# Substitutions in a nanobody directed at L-rhamnose mutarotase

The target was L-rhamnose mutarotase: MQRVCFLLKVRRDRIAEYRERHAAVWPEMCEALSATGWHNYSLFLRDDGLLVGYLETEDFAAARSGMEATEVNARWQAEMGPLFESLDGDRPDEAMKPLTEVFHLA

The starting binder was a nanobody (VHH): EVKLVESGGGLVQPGGSLRLSCAASGFIFRGYTMGWYRQTPGKQRDLVADIYNNGDADYGDSVKGRFTISRDNTKNTVYLQMNSLKPEDTAVYYCAANQYFLGLLAYWGQGTQVTVSS

Co-folded model of the target and the binder:
């Protein structure tokens, strides 16, 4: 079981829309996440748009690949993409990597 | 199999224009933010432009007003129109496909060389 934590950035002027859409994430999307191995998946949003994602999974690469293959994810991503911006405009692949776990208490 | 194939690079004089293309396959194109990045030797990749499924675009400061990104969702292709080229635009240009929400995954093309002669 892997613990995964990552960061994203929601555009400051789209935070209210982001909150509204995530108050009722599509049931089909939730079902796909569960079926592809996303467990204890939480998204935490700071007032400036910093978004912290946390999940537990057996294999994060497999969990992502499973979601990428679904039609519901393509629909969701098409609607959500415009709400996001780059955390680091010069280094997107580093800004997009999962964070290093430095402590865990069971 | 995910593929991003860039084309349209080459040698051009200062003040000239080029149009880059990136043909995408192996994923559901409308579900990705598409972008162009560039890299000079010894430096990190820099954002040139991103374009979202709805057509909204972001540009790096050094290219605003000179470069235009566009996408054709029916052809799974993203374009970069580069006008008023300068020697400092010389770089390898990479096509990228990104998703958000799922803890990011970036797919990269192999790059195409753009050289603005001096």
């Amino acid at each position: 079981m892997q613990r995964v934590c990552f960061l994203l950035k929601v555009r400051r002027d789209r935070i209210a829309e982001y909150r509204e859409r995530h108050a009722a994430v599509w049931p089909e999307m939730c079902e796909a996440l569960s079926a592809t191995g996303w467990h204890n998946y939480s998204l935490f949003l700071r007032d400036d748009g910093l978004l912290v994602g946390y999940l537990e999974t057996e294999d994060f690469a497999a969990a992502r690949s499973g979601m990428e293959a679904t039609e519901v994810n393509a629909r969701w991503q098409a609607e959500m993409g415009p709400l996001f911006e780059s955390l680091d405009g010069d280094r997107p692949d580093e800004a997009m990597k999962p964070l290093t776990e430095v402590f865990h208490l069971a | 199999e995910v593929k991003l194939v860039e084309s349209g690079g080459g040698l051009v004089q200062p003040g000239g224009s080029l149009r880059l293309s990136c043909a995408a396959s192996g994923f559901i194109f409308r579900g990705y933010t598409m972008g162009w990045y560039r890299q000079t030797p010894g430096k990190q990749r820099d954002l040139v432009a991103d374009i979202y499924n709805n057509g909204d675009a972001d540009y790096g400061d050094s290219v605003k007003g000179r470069f235009t990104i566009s996408r054709d969702n029916t052809k799974n292709t993203v374009y970069l129109q580069m006008n008023s080229l300068k020697p400092e635009d010389t770089a390898v240009y990479y096509c990228a496909a990104n998703q958000y929400f799922l803890g990011l995954l970036a797919y990269w093309g192999q790059g195409t060389q753009v050289t603005v002669s001096s």

All structures and changes in binding were predicted, not measured. Numbering is sequential along each chain and follows no antibody scheme.

The site combined helices, strands and loops. From the binder's CDR3, Y100, F101, L102 and L104 met a largely hydrophobic target surface that included L8, M29, W38, Y41, M67, F84 and M96. CDR1 lay beside target E71 and A74, and CDR2 beside target R11, G81 and P82. Each design was built on, and compared with, the best one so far, termed the reference.

## Y107L

The predicted effect of Y107L on affinity was detrimental. Binder Y107, in CDR3, had rested against target E68 and hydrogen-bonded to it. The variant could not be placed reliably, but leucine's lack of a hydroxyl offered a plausible explanation.

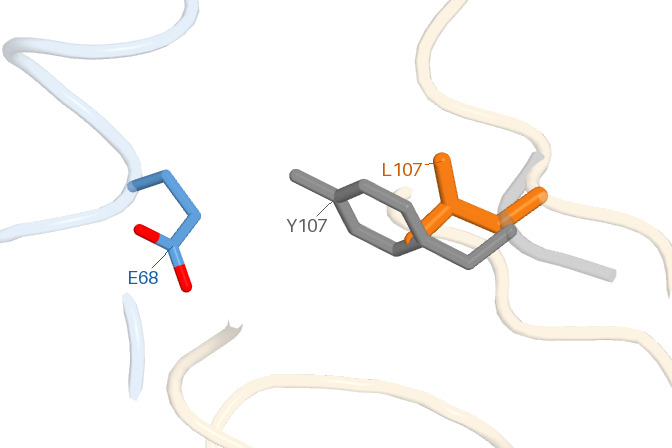
Y107L beside target E68, with the old side chain in gray, the new one in orange and target residues in blue. Throughout, dashed lines are the polar contacts of just the one model drawn; the text goes by what most predictions agree on, which may be fewer bonds.

## Y100D+L104W

Between Y100D+L104W and the reference, predicted binding strongly favored the reference. Binder Y100 had contacted target L8 and F84, and binder L104 target M96. No dependable pose emerged. Aspartate is costly to bury and tryptophan needs room, but neither substitution could be blamed alone.

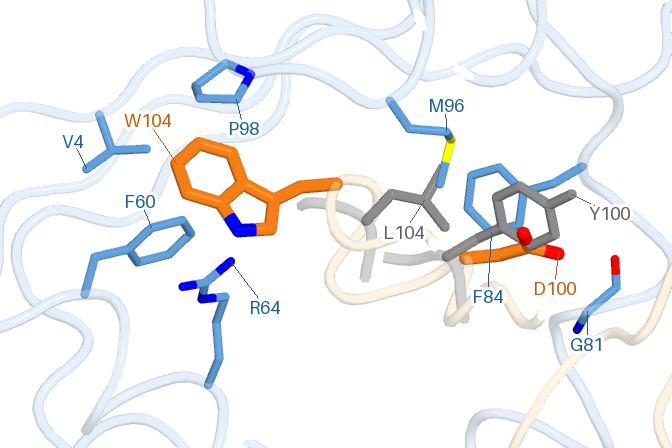
Y100D+L104W among target residues including R64, F84 and M96.

## Q99N+L102M

Q99N+L102M severely impaired modelled binding. In CDR3, Q99 had hydrogen-bonded to target N73, while L102 had lain against target W38 and M67. The shorter asparagine may have fallen short of its partner, although the paired change and an uncertain pose left this unresolved.

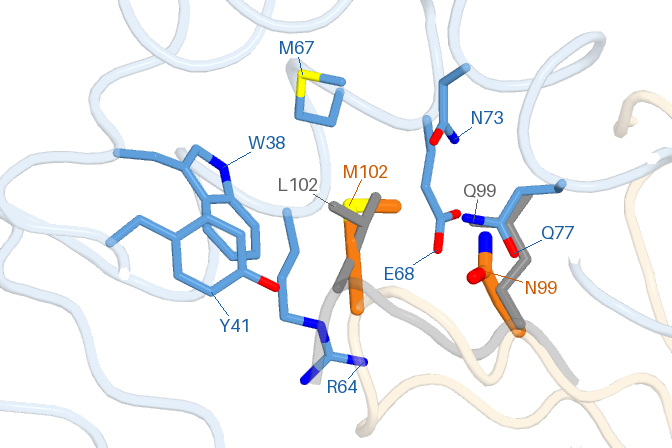
Q99N+L102M with target residues including W38, M67, N73 and Q77.

## L104I

Introduced into the reference, L104I weakened predicted binding. Binder L104 had touched target M96 and hydrogen-bonded through its backbone to target R64. Isoleucine branches closer to the backbone and may have disturbed this arrangement, though no reliable pose was available to show it.

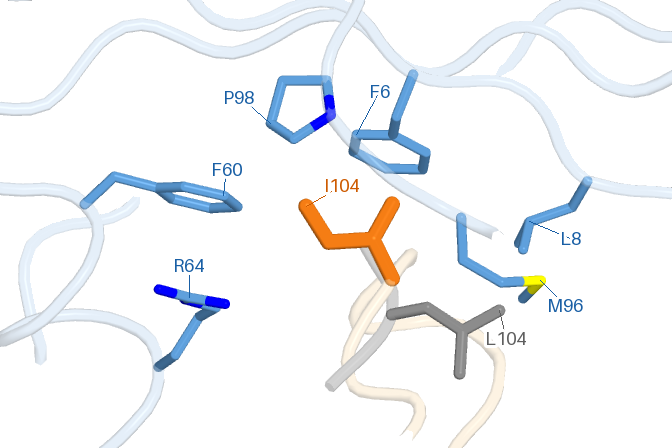
L104I near target F6, L8, R64 and M96.

## Q99H

With Q99H, the binder was predicted to grip the target less well. The glutamine had bonded to target N73 and leaned on target Q77. A rigid imidazole may have substituted poorly for that flexible amide, but the variant's placement was uncertain.

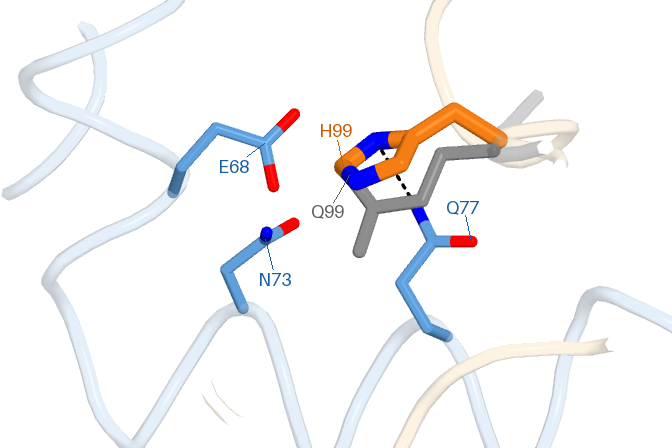
Q99H with target E68, N73 and Q77.

## D58Q

The computed effect of D58Q on affinity was beneficial, and this design became the reference. In CDR2, D58 had formed a salt bridge with target R11, whereas glutamine only grazed target E85. Binder Y100 gained contact with E85 but lost its backbone bond to target Q77, and binder R30 no longer lay near the like-charged target R75. Removing a negative charge near E85 may have helped, but the contacts did not clearly explain the gain.

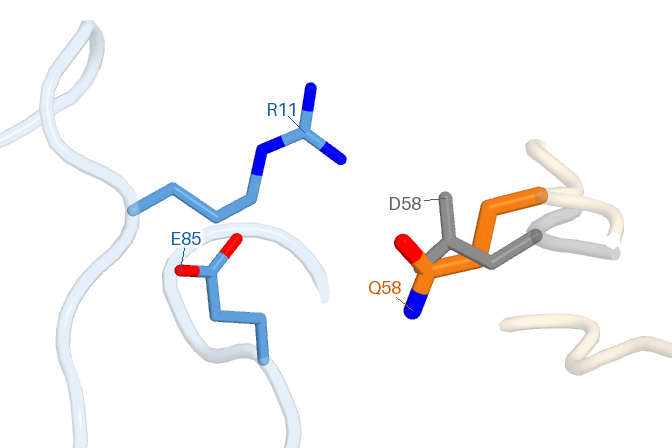
D58Q with target R11 and E85.

## G103Y

Set against the reference, G103Y was at a disadvantage in predicted binding. This CDR3 glycine had scarcely met target F6 and L8. Tyrosine packed against target F6, M96, K97 and P98 and hydrogen-bonded to the target backbone. However, binder Y100 lost contact with target L8 and E85, and binder F101 lost its backbone bond to target Y41, suggesting that the added bulk unsettled its neighbors.

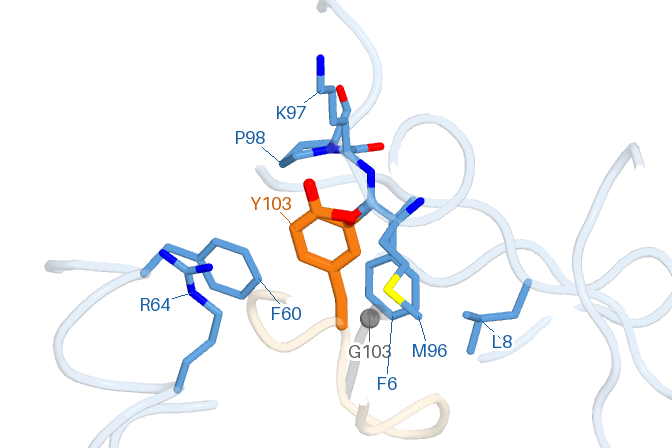
G103Y among target residues including F6, M96, K97 and P98.

## L104N

L104N left expected binding about where it was, and was not retained. Leucine had contacted target A95 and M96. Asparagine contacted target L8 and M96 and bonded to the backbone of A95, while its own backbone bonded to target R64. Binder Y100 and L102 also gained backbone hydrogen bonds. These may merely have repaid the cost of removing an amide from water.

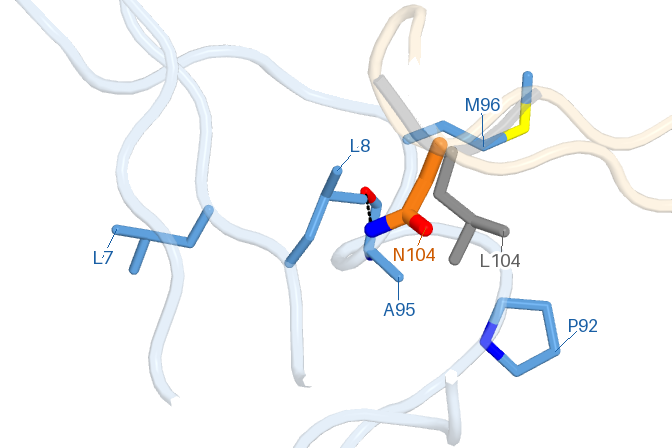
L104N near target L8, A95 and M96.

## L102M

Swapped into the reference alone, L102M did not appreciably alter predicted binding, and leucine was kept. Methionine, similarly hydrophobic, preserved the contacts with target W38 and M67 and added one with target R64. This tolerance pointed to Q99N as the likelier liability in the earlier pair, although the reference had since changed.

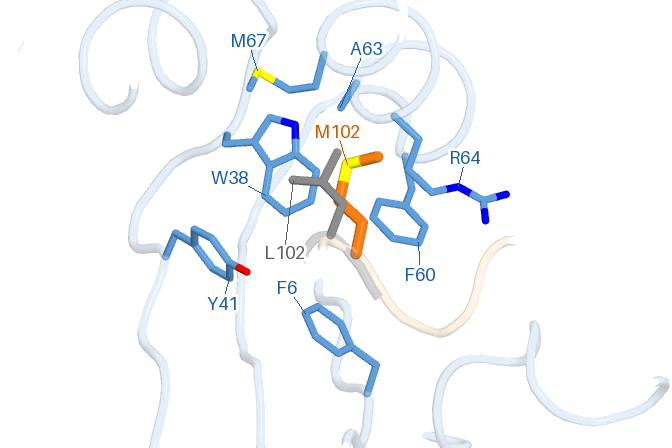
L102M among target residues including W38, R64 and M67.

## T33I+F101G

With T33I+F101G, the binder held the target better in the model, and both substitutions were carried forward. Position 33, in CDR1, only brushed target G81 before and after. Glycine at binder position 101 kept the backbone bond to target Y41 but gave up the ring's packing against target M29, Y41, L43 and W76. The contacts did not account for the gain. Glycine may have relaxed the loop, but neither substitution was tested alone.

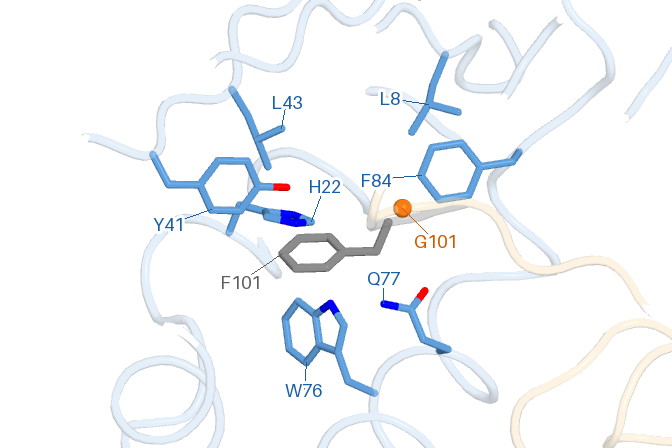
F101G near target Y41, L43, W76 and Q77.

## Y107P

The expected effect of Y107P on affinity was severely detrimental. The tyrosine had hydrogen-bonded to target E68, and the variant found no trustworthy pose. Proline cannot donate that bond and also restricts the backbone, which may have distorted the end of CDR3.

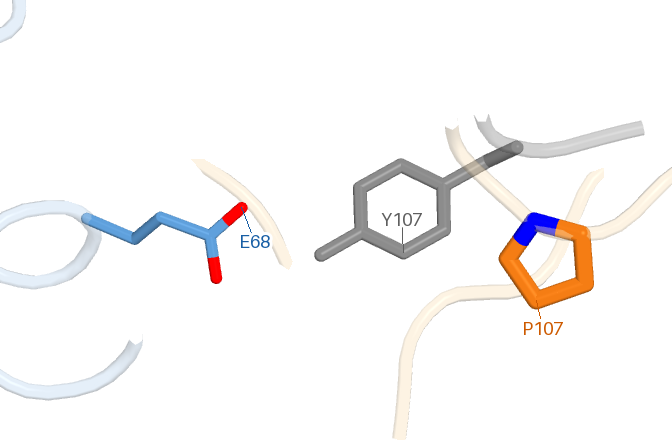
Y107P beside target E68, with the variant laid onto the earlier design's pose.

## L104Y

Between L104Y and the reference, predicted binding favored the variant, which became the new reference. Leucine had by then only skimmed target R64 and M96. Tyrosine packed against target P92, D93 and M96 and made a backbone bond to R64. Binder I33 settled against target G81 and binder G101 gained a backbone bond to target Q77, although binder Q99 lost its bond to target N73. Since isoleucine had fared worse and asparagine had tied on earlier references, the ring's reach probably mattered more than hydrophobicity alone.

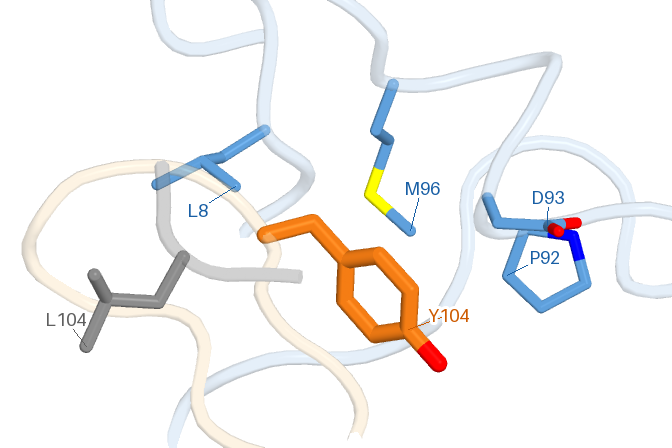
L104Y with target L8, P92, D93 and M96, with the old binder laid onto the new pose.

## Y107L on the updated reference

Y107L, examined in this new background, again impaired predicted binding. Tyrosine had hydrogen-bonded to target E68, whereas leucine made no stable contact with the target. New packing elsewhere, including binder Y104 against target A95, apparently did not compensate.

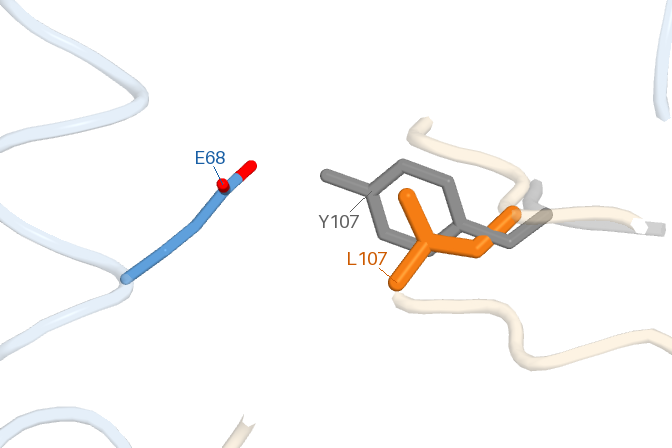
Y107L beside target E68.

## G31A

Placed in the reference, G31A reduced computed binding. This CDR1 glycine had lightly touched target A74, Q77 and A78, and alanine pressed against A74. Despite gains elsewhere, binder I28 and R30 lost their packing against target E71 and R75, respectively. Even a methyl group may have nudged the loop away from the helix.

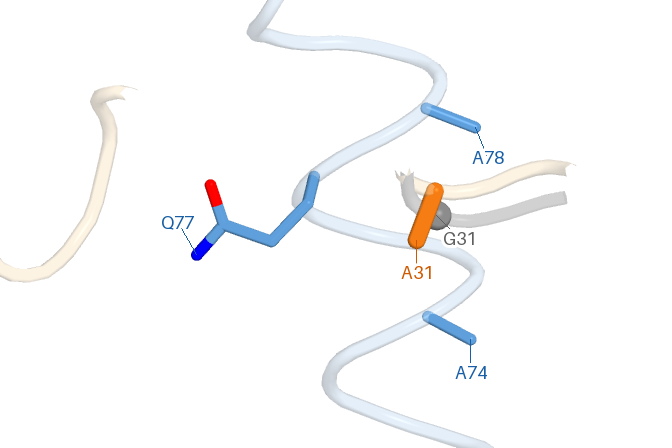
G31A with target A74, Q77 and A78.

## G103R

With G103R, the binder's predicted grip was far weaker. Glycine had made only marginal contact with target F6, L8 and R64. Arginine hydrogen-bonded to target S86, but the pose shifted, separating binder Y100 from target E85 and M96, and binder I33 from target G81. As with tyrosine, a large side chain here seemed to gain contacts at the expense of Y100.

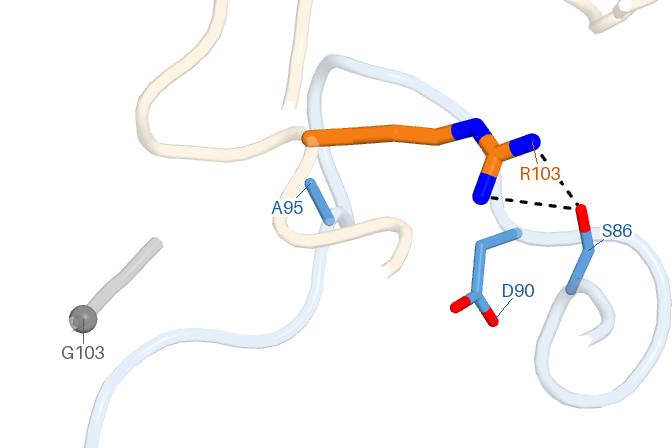
G103R with target S86, D90 and A95, with the old binder laid onto the new pose.

## R30S

R30S had essentially no predicted effect on affinity, and the reference stood. Binder R30 had formed a salt bridge with target E71 while lying against the like-charged target R75. Serine only grazed target A74 and A78. The lost attraction and the relieved repulsion may have cancelled.

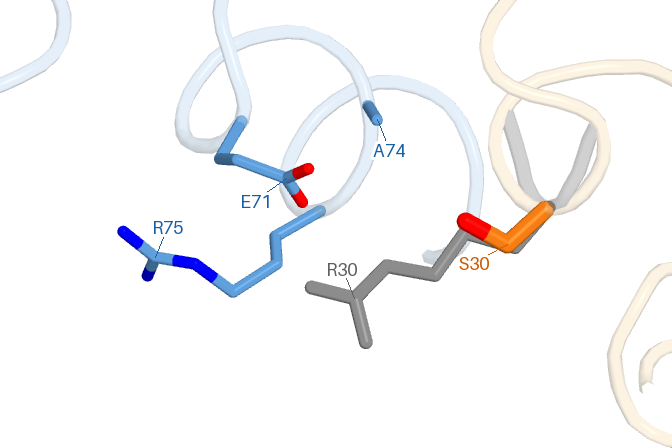
R30S with target E71, A74 and R75.

## Y100L

Compared with Y100L, the reference held a large advantage in predicted binding. Binder Y100 had spanned target L8, F84, E85 and M96 and hydrogen-bonded to target S86. Leucine retained only F84, although binder Q99 regained its bond to target N73. The smaller aliphatic side chain apparently could not replace the ring and its hydroxyl.

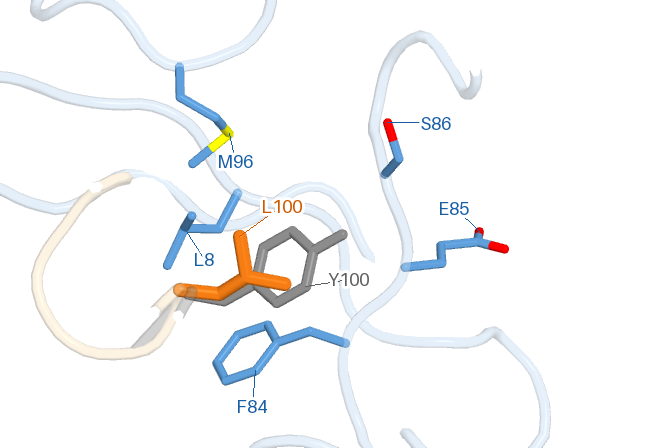
Y100L with target L8, F84, E85, S86 and M96.

## T33I+D58Q+F101G+L104Y

The best design overall carried T33I+D58Q+F101G+L104Y: EVKLVESGGGLVQPGGSLRLSCAASGFIFRGYIMGWYRQTPGKQRDLVADIYNNGDAQYGDSVKGRFTISRDNTKNTVYLQMNSLKPEDTAVYYCAANQYGLGYLAYWGQGTQVTVSS

It was predicted to bind far better than the starting nanobody, and its interface was modelled with moderate confidence.

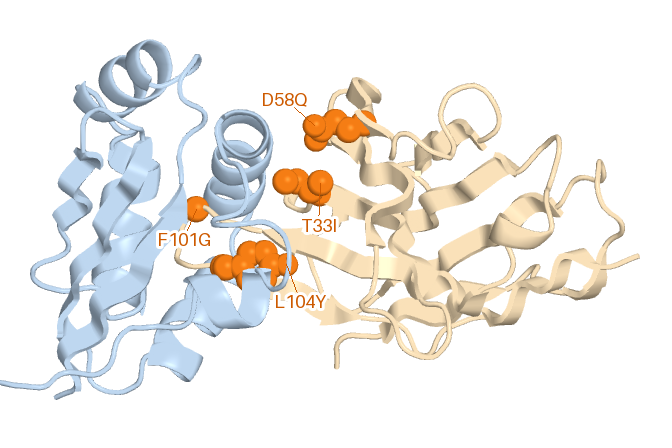
The whole final complex, with the target in pale blue, the binder in pale orange and side chains that differ from the start as orange spheres.

## What the predictions favored

The predictions favored an interface carried by CDR3, with tyrosines at binder positions 100, 104 and 107. Y100 covered target L8, F84 and M96 and bonded to target S86, Y104 reached target P92 and D93, and Y107 bonded to target E68. Binder position 102 accepted leucine or methionine against target W38 and M67, and position 99 did best with glutamine. Glycine at 101 was favored together with isoleucine at 33. At the periphery, salt bridges appeared dispensable, since glutamine outperformed aspartate at binder position 58 and serine matched arginine at 30.

The predictions disfavored replacing binder Y100 or Y107, placing isoleucine at 104, and enlarging G31 or G103. At those two glycines, each larger side chain made a contact of its own while neighboring residues lost theirs.